# Tuning a minibinder against a bacterial HIT domain-containing protein

The starting design is a 91-residue minibinder that lays its first helix across a bacterial HIT domain-containing protein.

Starting design: SLEAKRLAKVTLGIMILKILAYHAQKAAKNKDRKEKTAQFQKVKKAFDKAAPEAKEALRLMKDKKNPDVKRLARMLKSLNRKMKAVEKELQ

Target: MSDCLFCKLVSGEIPSAKVYEDDVCYAFDDIEPEAPVHTLIVPKKHYANLQDDVPPELLGHLLSVVPKVAELKGVDKTGFRCVINTGEDSAATVAHLHIHMLGGVKMGRFTFENSQRAE

Predicted complex (target, then binder):
Amino acid sequence: MSDCLFCKLVSGEIPSAKVYEDDVCYAFDDIEPEAPVHTLIVPKKHYANLQDDVPPELLGHLLSVVPKVAELKGVDKTGFRCVINTGEDSAATVAHLHIHMLGGVKMGRFTFENSQRAE
Amino acid sequence: SLEAKRLAKVTLGIMILKILAYHAQKAAKNKDRKEKTAQFQKVKKAFDKAAPEAKEALRLMKDKKNPDVKRLARMLKSLNRKMKAVEKELQ
Repeated sequence: MSDCLFCKLVSGEIPSAKVYEDDVCYAFDDIEPEAPVHTLIVPKKHYANLQDDVPPELLGHLLSVVPKVAELKGVDKTGFRCVINTGEDSAATVAHLHIHMLGGVKMGRFTFENSQRAE
Repeated sequence: SLEAKRLAKVTLGIMILKILAYHAQKAAKNKDRKEKTAQFQKVKKAFDKAAPEAKEALRLMKDKKNPDVKRLARMLKSLNRKMKAVEKELQ
């Protein structure tokens, strides 16, 4: 708990730009957004990532919250992209399960250069 | 390793300070003078608690030539200056 940045944001120990909250989910805007709308949706309970024996009903609930957050952030009609990063190759950083919701701009296709790994 | 654990702890501390500095700058843009002072002081209190911990964690790092350690040290100095500048703007 105390060593997880996102747990601290959920508890209010560290301030966040809160967008949405219910009994099991918390959503907040990224302070260094990768798109004009960049909101993170997380479970309140700590799970490191998708591989951390997350209850399927919680995963379903997290995804069901995304459309609500999209409406709150004004990207429900223009569109958004959800990303869940797992492991080093995905550039995952914080070990607390989180959905990136990105929107507010026309996004490109999934494109990866084979030799960019050593950056 | 112990050095890797220390680097992770410093990184977390710097991430926390970064978030606090962001909210300090946001508070300073509030037009209500009473509200911006109250919001800033809340954030400053948390920053003043966390910043010495990050500084001490950096001091304990053995490999001072590690580029990540150097970068984190520069970030800490920058974040301290940023908080000072915001506080001065509010006076």

Binder residues L12, M15, I16, I19, L20 and Y22 cover a largely nonpolar patch that includes target L5, I14, P15 and I31. Binder K18 pairs with target E32, and binder H23 hydrogen-bonds to the target backbone. All structures and binding effects here are computed estimates, presumably reasonable but never measured. Each round is compared with the reference, the best design so far.

## Round 1: L2I

Binder L2, in helix 1, has no lasting target contact. Does L2I reduce affinity?

Result: No, predicted affinity is about unchanged. Isoleucine also stays off the target.

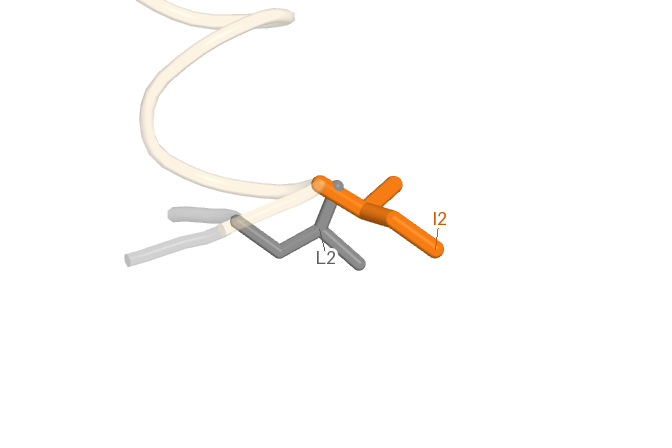
L2I, with no target residue near enough to draw; close-ups show old side chains gray, new ones orange and target residues blue. Each close-up shows one of several predicted models, with close polar atoms joined by dashes; the text counts only contacts that most of the models share.

## Round 2: L12M/K18D/I19L

Binder L12 touches target D3 and L5, K18 pairs with target E32, and I19 meets target L5, I14 and I31. Would this variant bind better or worse?

Result: Neither; it is predicted to bind about the same. M12 touches target C4 and L5, and L19 keeps isoleucine's partners. D18 puts like charges together at target E32, perhaps offset by a new salt bridge between binder K49 and target E13.

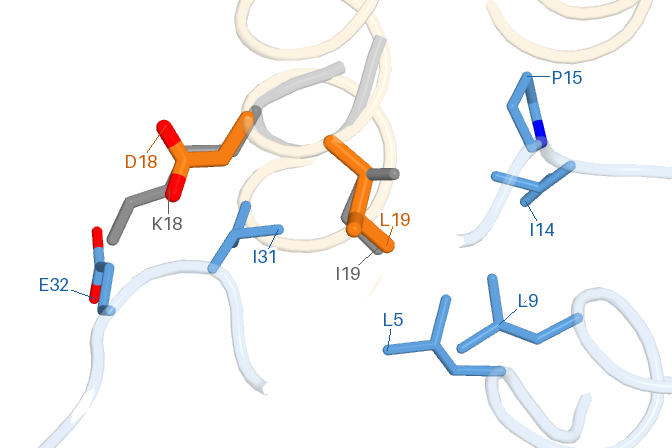
I19L and K18D beside target L5, I14, I31 and E32.

## Round 3: M15Q/I19T/F47W

Binder M15 rests on target L5, I19 spans the nonpolar patch, and F47 in helix 2 makes no regular contact. Is this version a better binder?

Result: No, the two are predicted to be on par. Q15 only grazes target L5 and V94, T19 keeps just target I14, and W47 stays off the interface. The contacts do not explain why thinner packing is tolerated.

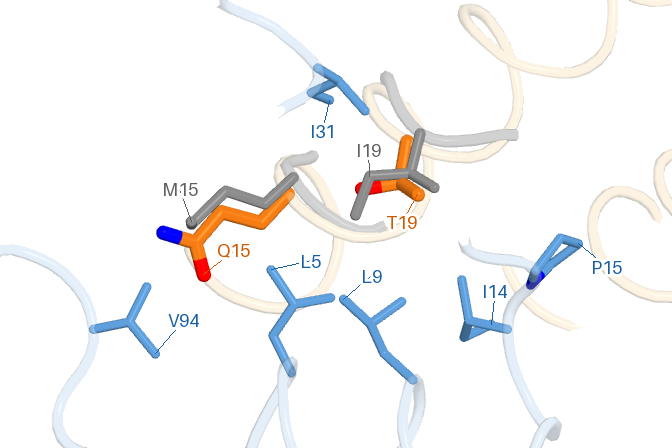
I19T and M15Q beside target L5, I14, I31 and V94.

## Round 4: L12H/H23Y

Binder L12 lies against target D3 and L5, while H23 touches target P15 and S16 and bonds to the P15 backbone. Would this variant lose grip?

Result: Yes, its modelled grip loosens. H12 hydrogen-bonds to the backbone of target D3 and L5. Y23 moves its backbone bond to target A17 and reaches target I31, while binder L20 loses target P15. A polar group beside target L5 may cost more than its bonds repay, but neither substitution is isolated.

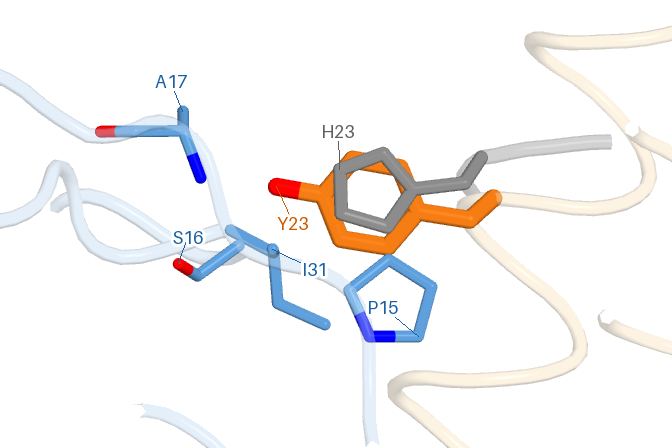
H23Y beside target P15, S16, A17 and I31.

## Round 5: L12Y/I16V

Binder L12 covers target D3 and L5, and I16 leans on target K8 and I14. Is this pair bad news for binding?

Result: Yes, predicted binding is worse. Y12 keeps leucine's partners and hydrogen-bonds to target K8, which the shorter V16 no longer reaches. Either lost packing or a more polar position 12 could be responsible.

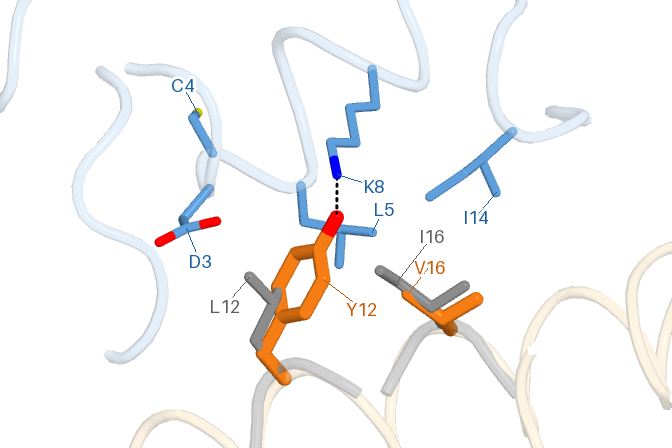
L12Y and I16V beside target D3, L5, K8 and I14.

## Round 6: A51R

Binder A51, in helix 2, has no consistent target partner. Does A51R lower affinity?

Result: No, computed affinity stays about level. Arginine finds no partner either, and the starting design remains the reference.

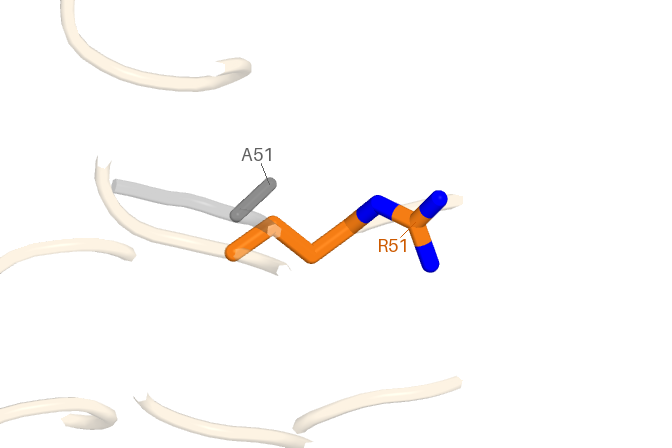
A51R, with no target residue close enough to show.

## Round 7: I19W/H23Y

Binder I19 contacts target L5, I14 and I31, and H23 sits against target P15 and S16. Would this variant bind better or worse?

Result: Better, by prediction, and it becomes the reference. W19 gives up target I14 but reaches L9 and F28 while keeping L5 and I31. Y23 repeats its round 4 contacts, and binder V43 replaces L20 against target P15. The broad indole probably fills the nonpolar patch more completely, although tyrosine may contribute too.

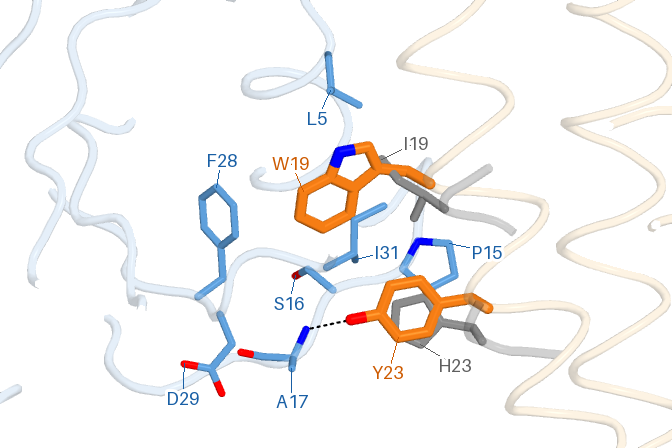
I19W and H23Y beside target L5, P15, A17, F28 and I31.

## Round 8: M15Q/Y23F/F47W

Binder M15 now touches target L5 and V94. Y23 meets target P15, S16 and I31 and bonds to the A17 backbone, while binder F47 remains off the interface. Is this version a better binder?

Result: Yes, it is the better predicted binder, and all three substitutions carry forward. F23 loses the hydrogen bond but lies along target P15, S16 and A17. Q15 only brushes target L5, and W47 has no stable contact. M15Q/F47W brought no gain alongside I19T in round 3, which hints, without proving, that this target loop favors a plain aromatic ring.

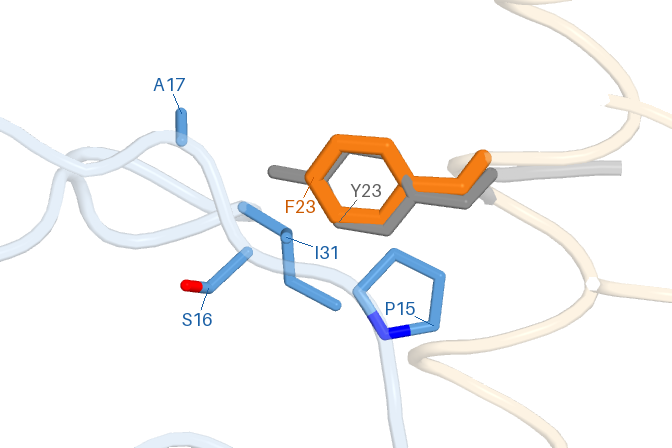
Y23F beside target P15, S16, A17 and I31.

## Round 9: L12A/K18R

Binder L12 contacts target D3 and L5, and K18 forms a salt bridge with target E32. Would this variant lose grip?

Result: No, its expected grip is about the same, and the reference stands. R18 preserves the bridge, while A12 hardly reaches target D3. Binder I16 picks up target L5, possibly making up for the missing leucine.

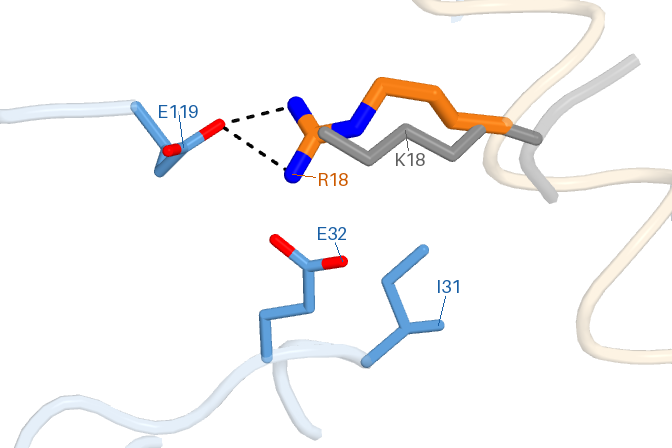
K18R beside target I31, E32 and E119.

## Round 10: K49N

Binder K49, in helix 2, only skims target E13. Is K49N bad news for binding?

Result: Yes, predicted binding is far worse, and the binder can no longer be placed reliably. Losing a positive charge near target E13 may matter, but so faint a contact does not explain so large a drop.

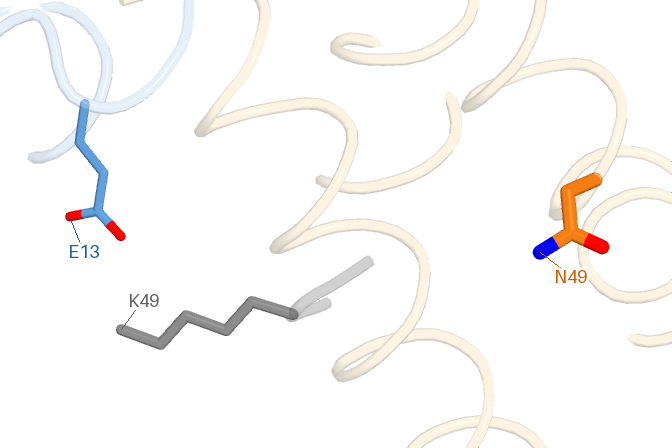
K49N laid onto the reference pose, beside target E13.

## Round 11: I16M/W19V/Y22K

Binder I16 touches target K8 and I14, W19 covers target L5, L9, F28 and I31, and Y22 rests on target I31. Do these substitutions reduce affinity?

Result: Yes, predicted affinity falls sharply, with no dependable bound arrangement. Removing two aromatic rings plausibly strips away much of the nonpolar interface, though no single substitution can be blamed.

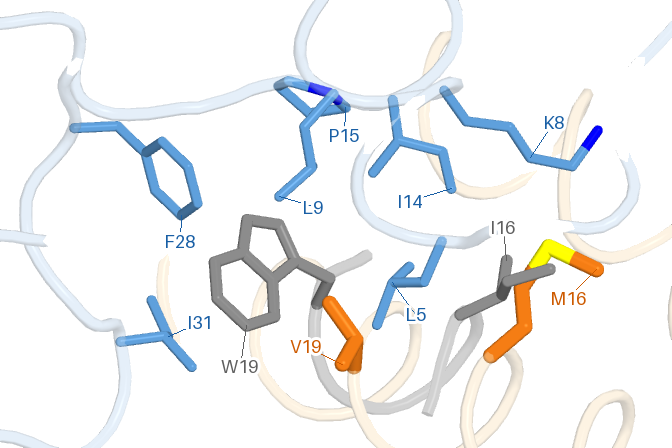
W19V and I16M with target L5, K8, L9, I14, F28 and I31.

## Round 12: Y22W

Binder Y22 leans on target I31. Would Y22W bind better or worse?

Result: Worse than the reference, by prediction. W22 keeps that contact and adds a hydrogen bond to the backbone of target I31, so the contacts leave the decline unexplained.

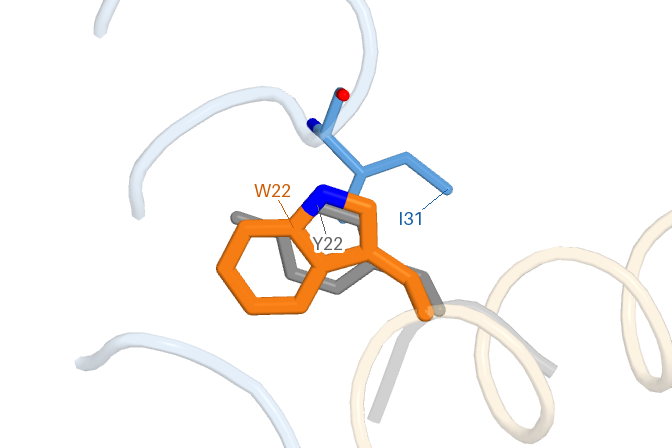
Y22W beside target I31.

## Round 13: Q15L/W19E

Binder Q15 grazes target L5, while W19 sits among target L5, L9, F28 and I31. Is this version a better binder?

Result: No, it is predicted to be a far poorer one. L15 makes only glancing contacts. E19 touches target L9, I14 and I31 but loses L5 and F28. The likeliest cause is trading a large ring for a charge in nonpolar surroundings, although W19E is not tested alone.

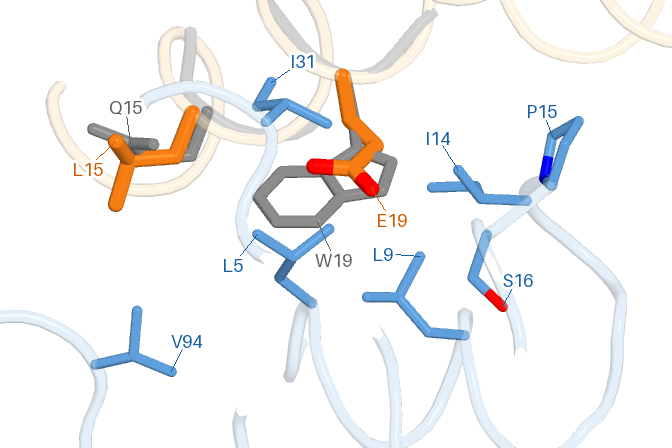
W19E and Q15L beside target L5, L9, I14, I31 and V94.

## Round 14: G13L

Binder G13 lies in helix 1 without a regular target contact. Would G13L loosen the binder's grip?

Result: No, its modelled grip tightens, and it becomes the reference. L13 makes no lasting contact itself, but binder K9 now forms a salt bridge with target D3. Binder K49 settles against target E13, though also near the like-charged target K8. Leucine favors helices more than glycine does, so it may help indirectly by steadying helix 1.

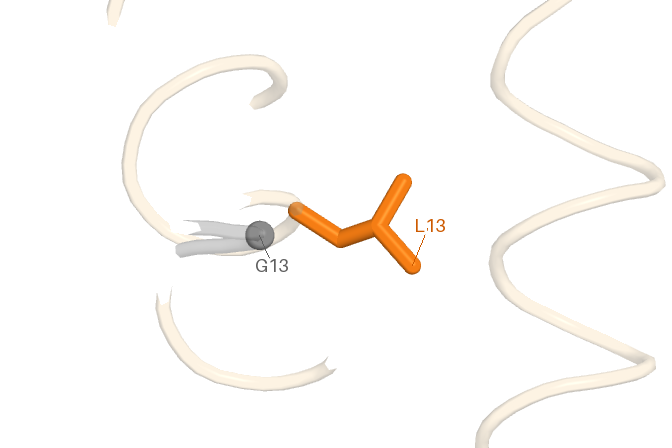
G13L, with no target residue within drawing range.

## Round 15: K18F/W19M/K49I

Binder K18 and K49 form salt bridges with target E32 and E13, respectively, and W19 contacts target L5, L9, S16, F28 and I31. Is this combination bad news for binding?

Result: Yes, computed binding is far worse, and no trustworthy placement emerges. Both bridging charges and the indole disappear together, so their shares of the loss cannot be separated.

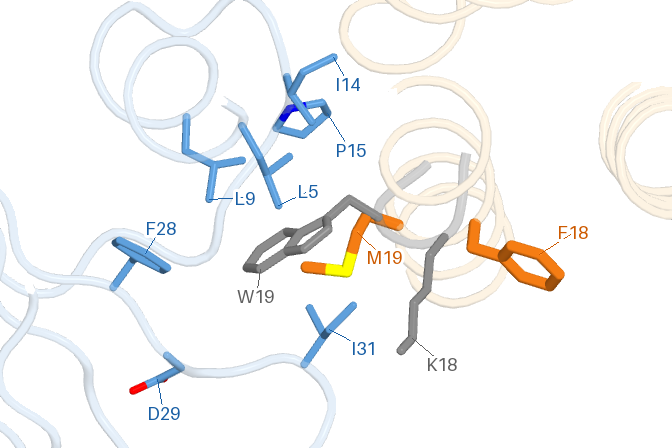
W19M and K18F laid onto the reference pose, beside target L5, L9, F28 and I31.

## Round 16: L12Q/F23M

Binder L12 touches target D3 and L5, and F23 lines target P15, S16 and A17. Does this pair reduce affinity?

Result: Yes, predicted affinity drops. Q12 bonds to the backbone of target D3 but leaves L5, and M23 loses target A17. The bridge from binder K9 to target D3 also goes, as does binder K49's packing against target E13. Reduced nonpolar contact at either substituted position could account for the drop.

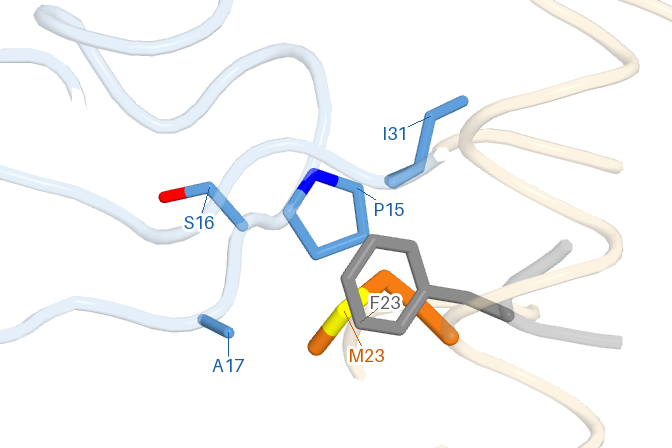
F23M beside target P15, S16, A17 and I31.

## What this target wants from a binder

The best design comes from round 14. It carries G13L/M15Q/I19W/H23F/F47W and is predicted to bind far better than the start.

Final design: SLEAKRLAKVTLLIQILKWLAYFAQKAAKNKDRKEKTAQFQKVKKAWDKAAPEAKEALRLMKDKKNPDVKRLARMLKSLNRKMKAVEKELQ

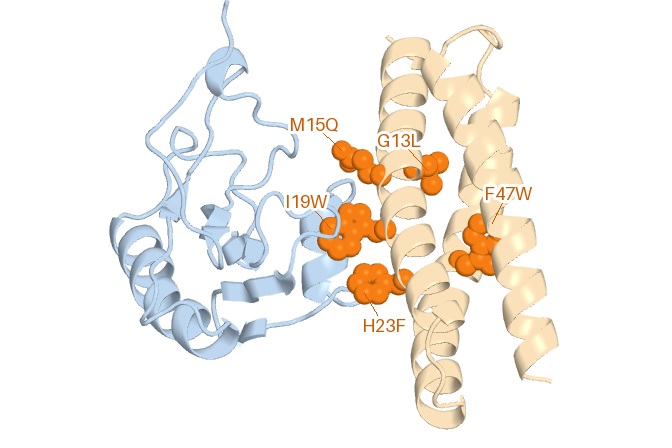
The final complex, with the target pale blue, the binder pale orange and side chains that differ from the start as orange spheres.

The predictions favor a nonpolar face on helix 1, centered on tryptophan at binder position 19 against target L5, L9, F28 and I31, with phenylalanine at 23 along target P15 to A17. Binder L12, I16, L20 and Y22 complete that face, and leucine is preferred over glycine at 13. Around it, binder lysines 9, 18 and 49 meet target D3, E32 and E13, respectively. K49 appears especially worth keeping, whereas position 18 tolerates arginine or aspartate in the combinations tried.

The predictions disfavor asparagine at 49 and tryptophan at 22. With less certainty, because the substitutions come in groups, they also disfavor replacing W19 with a smaller or charged residue, or placing a hydrogen-bonding side chain at 12. On this surface, they favor well-fitted nonpolar packing over extra hydrogen bonds.